Side-chain changes in a minibinder against a cysteine-rich CPCC domain protein

The starting design was a helical minibinder of 71 residues, modelled with its second and third helices against a cysteine-rich CPCC domain-containing protein from a Clostridiales bacterium. No binder was made or assayed, and all structures and outcomes were computed.

Target sequence: MNIGIECPVCGRDKFEDFSDLDSCSVCGWKINVVQYDDHDYSNGNNALSVNECKLEWSLLNNEKTKDTAQKLKSEFTEAMHGLRREFREKGRIKSGMTCDEIRQREIKEREGYVERLEELNKA

Starting binder sequence: LSARERLKEIFKEFLRKKTLKEKSEVYKKALKLYYKASIILKKAGDMKELLKVRKIMEKLIEDFNDFKLKQ

Predicted structure:
Amino acid sequence: MNIGIECPVCGRDKFEDFSDLDSCSVCGWKINVVQYDDHDYSNGNNALSVNECKLEWSLLNNEKTKDTAQKLKSEFTEAMHGLRREFREKGRIKSGMTCDEIRQREIKEREGYVERLEELNKA
Amino acid sequence: LSARERLKEIFKEFLRKKTLKEKSEVYKKALKLYYKASIILKKAGDMKELLKVRKIMEKLIEDFNDFKLKQ
Repeated sequence: MNIGIECPVCGRDKFEDFSDLDSCSVCGWKINVVQYDDHDYSNGNNALSVNECKLEWSLLNNEKTKDTAQKLKSEFTEAMHGLRREFREKGRIKSGMTCDEIRQREIKEREGYVERLEELNKA
Repeated sequence: LSARERLKEIFKEFLRKKTLKEKSEVYKKALKLYYKASIILKKAGDMKELLKVRKIMEKLIEDFNDFKLKQ
């Protein structure tokens, strides 16, 4: 019987081991041993830490908050995609962003998103 | 060699590889080493050394993410 590694966010899927590069089929959490080991570690394979993903997951599954949480998530997702598009587009011109610059902007987007999730959770 | 020195050596190997496939294979090696080391160091209560090993793994993750971003 395969015991596996339970997804630390939703608990509804299992990974074979930490060298697996897959995502949870239920909540999308990407396996990362550092984030699994430290539930407050951000900027791994997942932008959000495990604890931040748990907050997000709980709000998406709560009838009172799910619509607002989905809107916030969609805005965050589009902002992150937009940063990656900007990086790739500007790489074709001489004033392109460095990886450090996009990383710092991604960090700011994540911090703002988490703050909005925390505010929603209090409400 | 300590886990920290072994992870540094894997990181050097990672930097020498040029393709996504090659880097992924070395990355998996680093992940396995880190997990084993983290268990041992936590049991020993050596949190100072654990943080040093973790910093190396964090840098490797960051470099792999940068590599993937540039692809």

The binder's second helix lay on target F18, S19, L21 and V33 and made polar contacts with target D37. Its third helix ran from target V34, D38 and Y41 to target R84, F87, C99, I102 and R103. Each candidate was built on the incumbent, the best design up to that point, and compared with it.

1. Once L31S and E62K were introduced, the binder became a far tighter predicted binder. In the second helix, the smaller serine kept target V33 and exchanged target S19 for F18. Binder S24 and Y27 gained contacts with target D20, suggesting that the helix had settled differently. K62 replaced a salt bridge to target R103 with a like-charge approach, which does not explain the gain. Both mutations were carried forward.

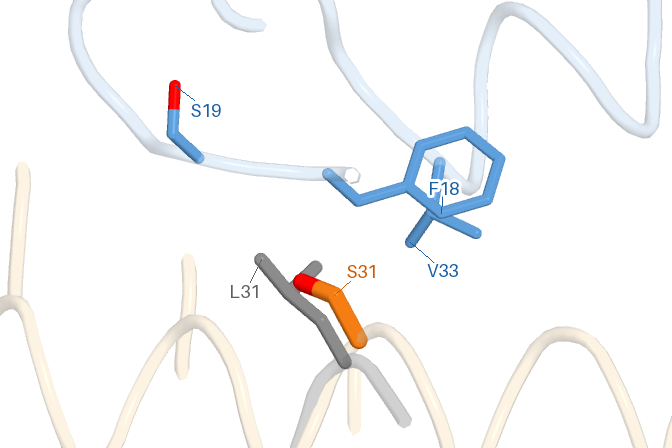
L31S beside target F18, S19 and V33, with the old side chain in gray, the new in orange and target residues in blue. The close-ups each come from a single predicted structure, whose polar contacts are dashed; a bond that most other predictions lack is treated as absent in the text.

2. The candidate carrying Y35W, R54E, E58D and F64Y greatly underperformed the incumbent in predicted binding. W35 added contact with target D37, and Y64 a hydrogen bond to target D20. However, reversing the charge at binder position 54 removed salt bridges to target D37 and D38, and the shorter D58 lost the hydrogen bond to target Y41. Extra acid probably suited this acidic patch poorly.

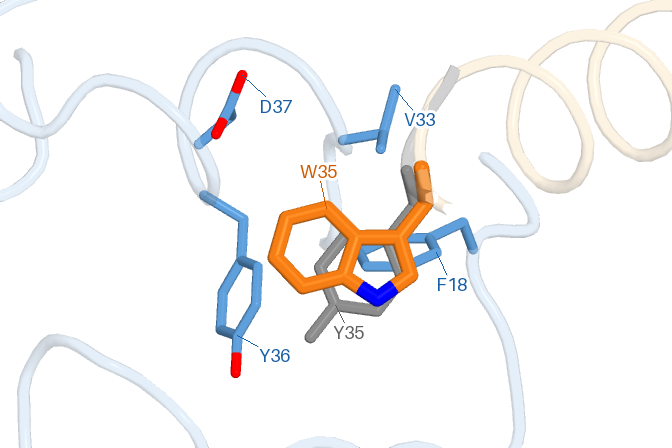
Y35W with target F18, V33, Y36 and D37.

3. The variant with K8R and E58K gave a predicted gain in affinity. Binder position 8, in the first helix, made no lasting target contact before or after. K58, in the third, gave up the hydrogen bond to target Y41 but lay against both that ring and target V34. Its long, positive side chain plausibly suited a site near target D38. The pair joined the incumbent.

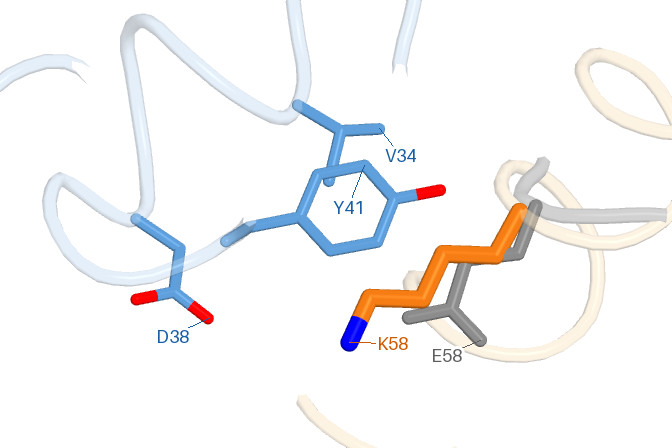
E58K with target V34, D38 and Y41.

4. Assessed with Y35L and D66L, the binder fell far below the incumbent in predicted affinity. L35 kept target F18 and V33 but no longer reached Y36. L66 still touched target C99 but could not pair with R103, and binder L69 and K70 both left that cysteine. Either mutation could have been responsible.

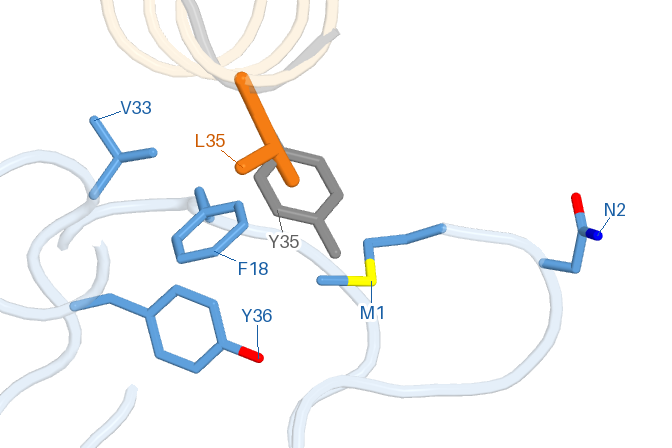
Y35L with target F18, V33 and Y36.

5. If S31D, R54L, K62L and K68R were made, the binder was expected to bind far worse. No reliable bound arrangement emerged, so the new contacts were unknown. Leucine could not have preserved the salt bridges from binder R54 to target D37 and D38, and D31 put a charge where serine had met the nonpolar target V33. Both explanations remained conjectures.

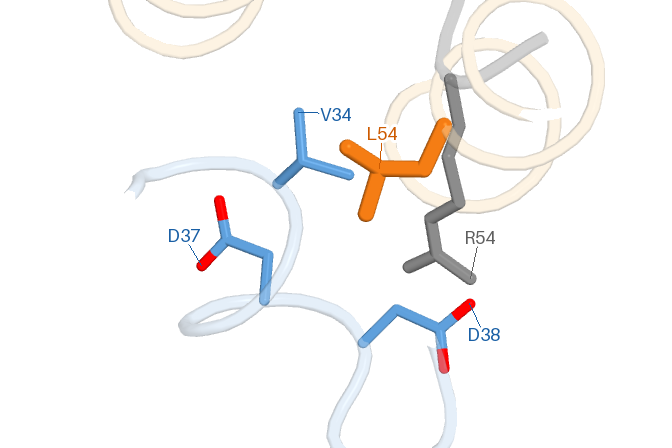
R54L with target V34, D37 and D38.

6. With S31R, Y35F, I61D and K62D in place, the binder became much weaker in the model. R31 reached target D20, and F35 traded target F18 for I5. D61 hydrogen-bonded to target N32 but gave up isoleucine's nonpolar contact with target V34, a likely cost. Despite its complementary charge, D62 only grazed target R103.

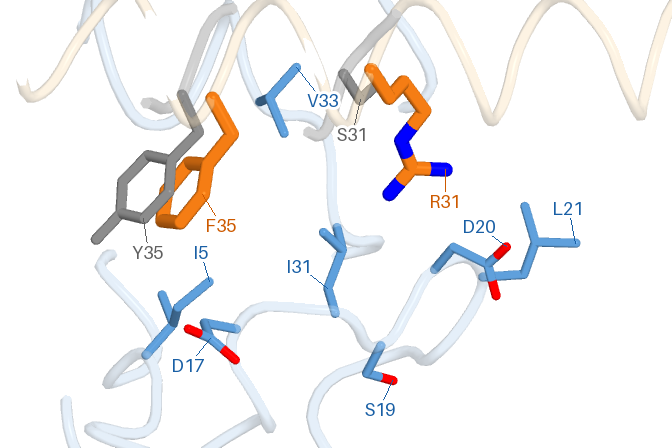
Y35F and S31R with target I5, D20 and V33.

7. A binder bearing K28D, I61L, D66Y and L69M trailed the incumbent widely in computed binding. D28 scarcely met the loop where lysine had rested on target S19, while L61 retained target V34. Y66 lost the salt bridge to target R103, and M69 kept target F87 and I102 but not R84 or C99. The end of the third helix thus appeared less well anchored.

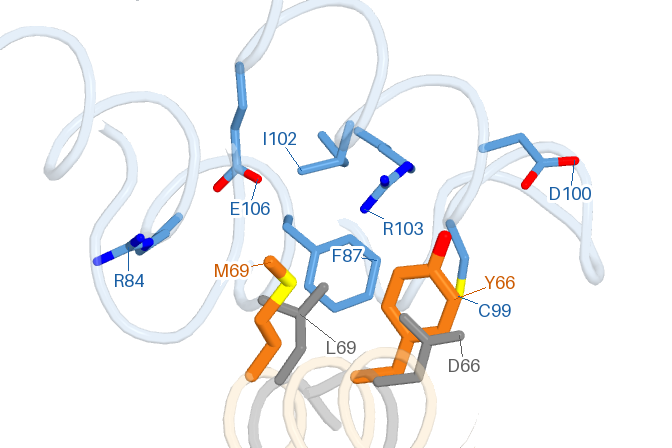
L69M and D66Y with target R84, F87, C99, I102 and R103.

8. The K58Y and F64L variant showed a predicted loss of affinity. Y58 retained target V34 and Y41 and added a hydrogen bond to target D38, but L64 all but lost phenylalanine's contact with target D20. Binder R54 and M57 also slipped from target V34 and V33, respectively. The lost packing, or the lost positive charge, may have outweighed the new bond.

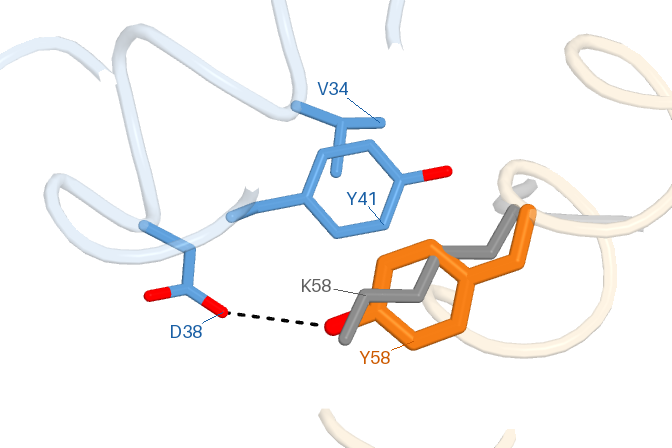
K58Y with target V34, D38 and Y41.

9. When M57Q, K58T, D66M and L69I were assessed, the binder was predicted to underperform the incumbent badly. Q57 and T58 kept their target neighbours. M66 gained target F87 at the expense of the R103 salt bridge. The β-branched I69 touched target F87 and R88 but left R84, C99 and I102, suggesting that leucine's shape fitted this site better.

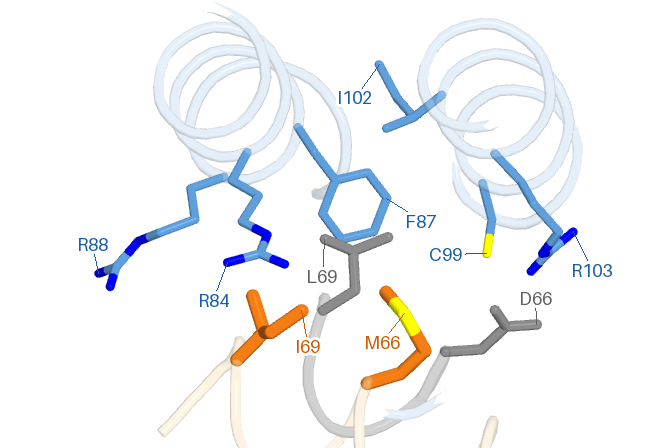
L69I and D66M with target R84, F87, R88, C99, I102 and R103.

10. If K42W and K68E were introduced, modelled binding was far poorer. Each removed a salt bridge: W42, in the second helix, no longer engaged target D37, and E68, in the third, placed a negative charge near target D20. The loss was consistent with both aspartates favoring positive partners.

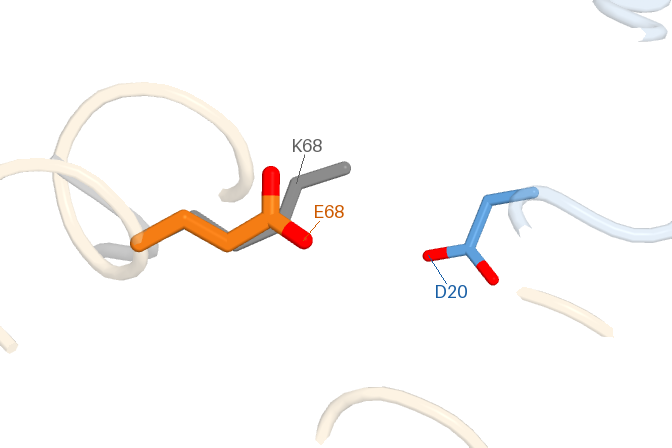
K68E with target D20.

11. Once S38E, R54Q, K62R and F64K were made, the binder was predicted to be much weaker. K64 gained a salt bridge to target D20, and R62 stayed against target R103 as lysine had. However, E38 pressed a like charge against target D37, while Q54 replaced the salt bridges to target D37 and D38 with a hydrogen bond to D37. The charge balance there had probably worsened.

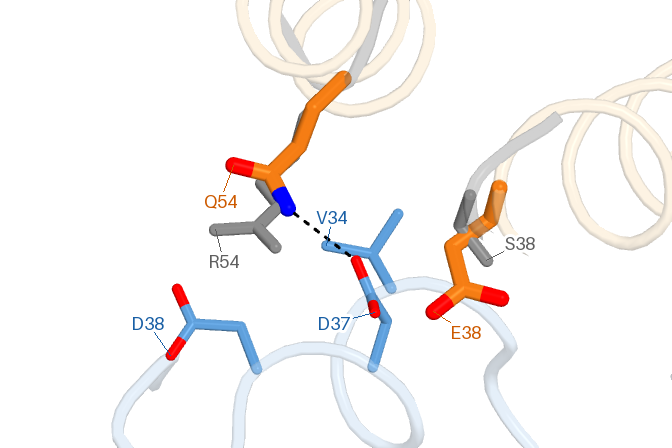
R54Q and S38E with target V34, D37 and D38.

12. The candidate carrying Y35R and L50F fell well short of the incumbent in predicted binding. R35 kept target F18 and Y36 but lost V33, bringing a charge to a largely nonpolar patch. The bulkier F50, in the third helix, rested on target D37, and binder R54 lost its salt bridge to that residue, perhaps through crowding.

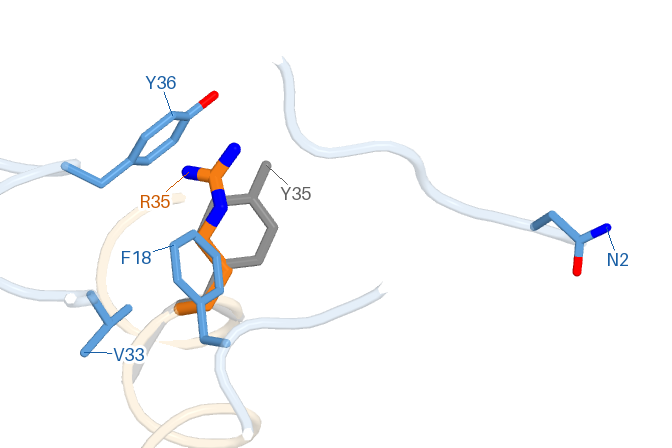
Y35R with target F18, V33 and Y36.

13. The variant with K28H and S38K gave a large predicted loss. H28 kept target S19 and added a hydrogen bond to target D17. K38 lay against target D37, which serine had only brushed, but formed no salt bridge. The contacts did not explain the result.

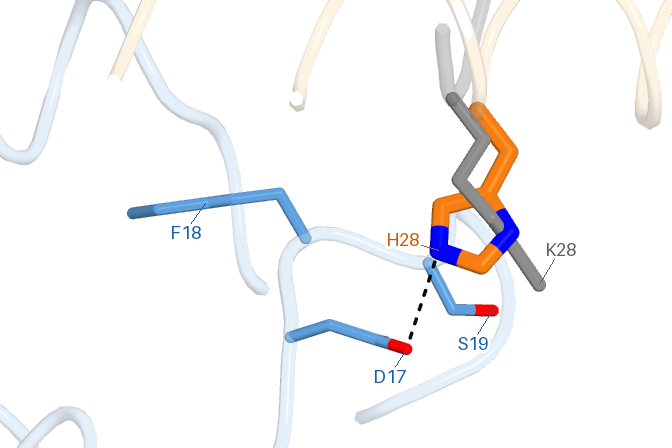
K28H with target D17, F18 and S19.

14. Assessed with S31H, Y35L, I61V and N65Q, the binder ranked far behind the incumbent in computed affinity. H31 hydrogen-bonded to the target backbone at F18, as Q65 did at N43 and G44. L35 again missed target Y36, the shorter V61 lost target V34, and binder F64 left target D20. The new bonds apparently did not repay the lost packing.

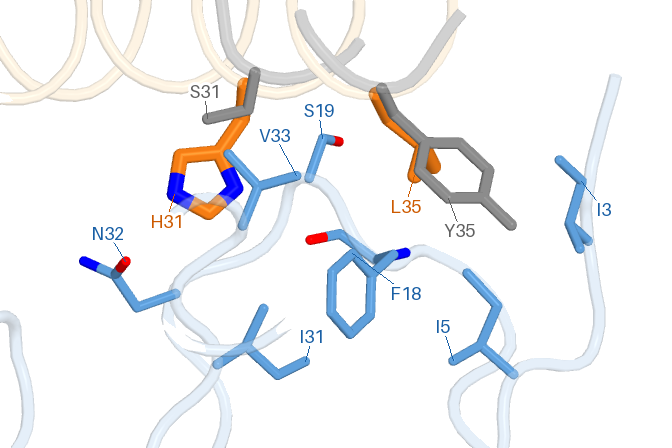
Y35L and S31H with target I5, F18, I31, N32 and V33.

15. If Y35M, K36E, F64M and K70L were made, the binder was predicted to bind better. The flexible M35 preserved contact with target F18, V33 and Y36, and M64 stayed on target D20. L70 added target F87 to lysine's contact with C99, plausibly extending the nonpolar packing. Binder position 36 remained clear of the target. Binder S38 and K68 also gained hydrogen bonds to target D37 and the D20 backbone, respectively. All four mutations were carried forward, although none could be credited alone.

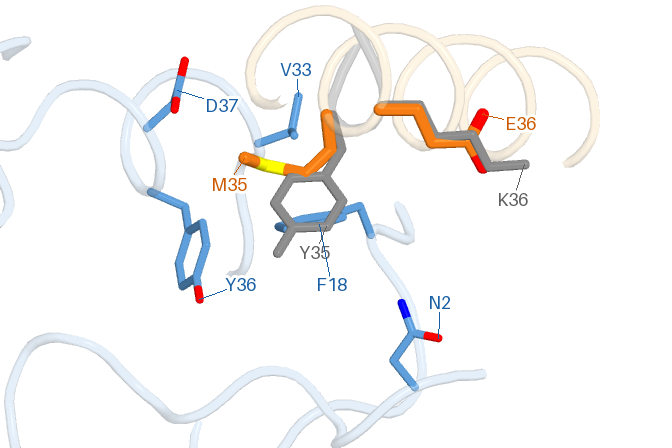
Y35M and K36E with target F18, V33, Y36 and D37.

16. Once M35F and I61F were introduced, the binder became far weaker by prediction. F35 lost target V33, while F61 spread beyond target V34 to N32, Y41, G44 and N45. Binder S24 and S38 lost their hydrogen bonds to target D20 and D37, respectively, suggesting that the rings had shifted the second helix.

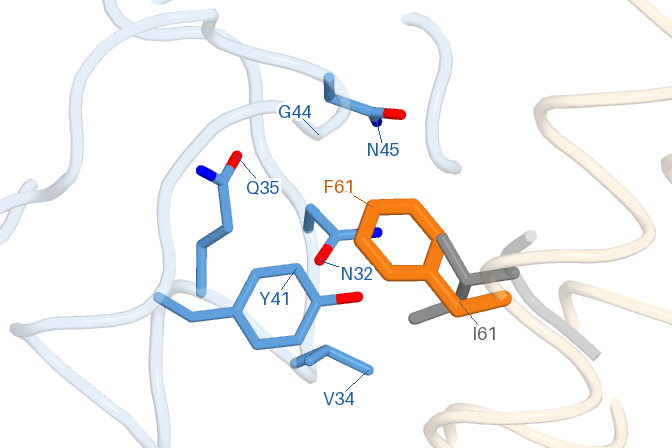
I61F with target N32, V34, Y41, G44 and N45.

17. The candidate bearing D66S and K68E greatly underperformed the incumbent in modelled binding. S66 left target C99 and held target R103 by a hydrogen bond in place of a salt bridge. E68 lost both of lysine's bonds to target D20, and binder S24 and Y27 also left that residue. Removing two charge pairs was the likely cause.

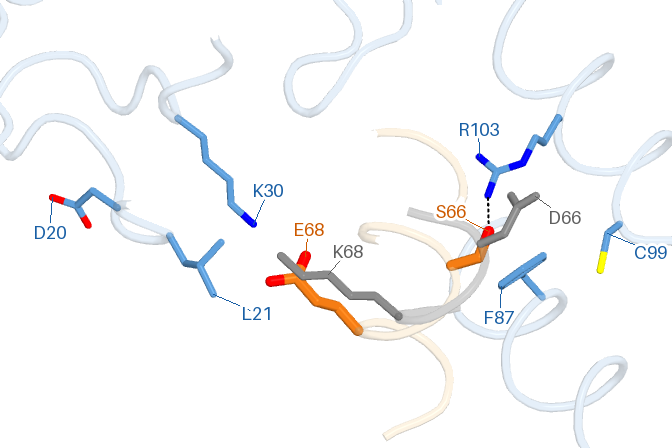
D66S and K68E with target D20, L21, C99 and R103.

The best design overall was candidate 15, which carried K8R, L31S, Y35M, K36E, E58K, E62K, F64M and K70L. It had a confidently modelled interface and was predicted to bind far better than the starting design.

Final binder sequence: LSARERLREIFKEFLRKKTLKEKSEVYKKASKLYMEASIILKKAGDMKELLKVRKIMKKLIKDMNDFKLLQ

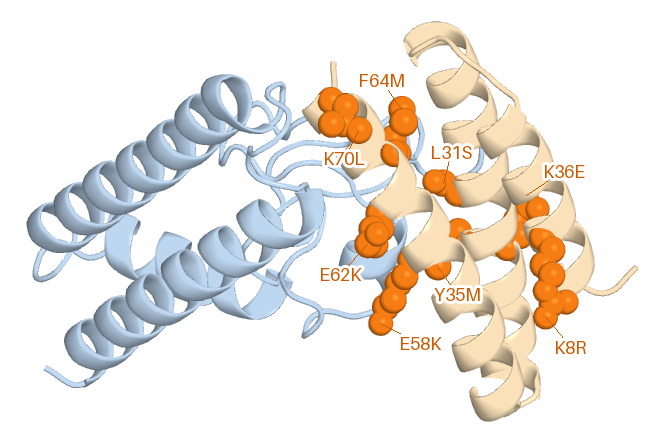
The final complex, with the target in pale blue, the binder in pale orange and side chains that differ from the start as orange spheres.

Because mutations always came in groups, the preferences of single positions remained inferences. The predictions favored complementary charges: binder K42 at target D37, binder R54 at target D37 and D38, binder K68 at target D20, and binder D66 at target R103. Every candidate that replaced one of these was predicted to bind far worse.

Around these pairs, the predictions favored a small serine at binder position 31 and methionine at 35, the latter spanning target F18, V33 and Y36 as tyrosine had. They favored binder I61 on target V34, binder K58 on target V34 and Y41, and binder M64 beside target D20. Leucines at binder positions 69 and 70 suited the surface around target F87 and C99. The changes to avoid were acids facing the target's aspartates, large or charged residues at binder position 31, and added bulk or hydrogen bonds that came at the expense of existing salt bridges and packing.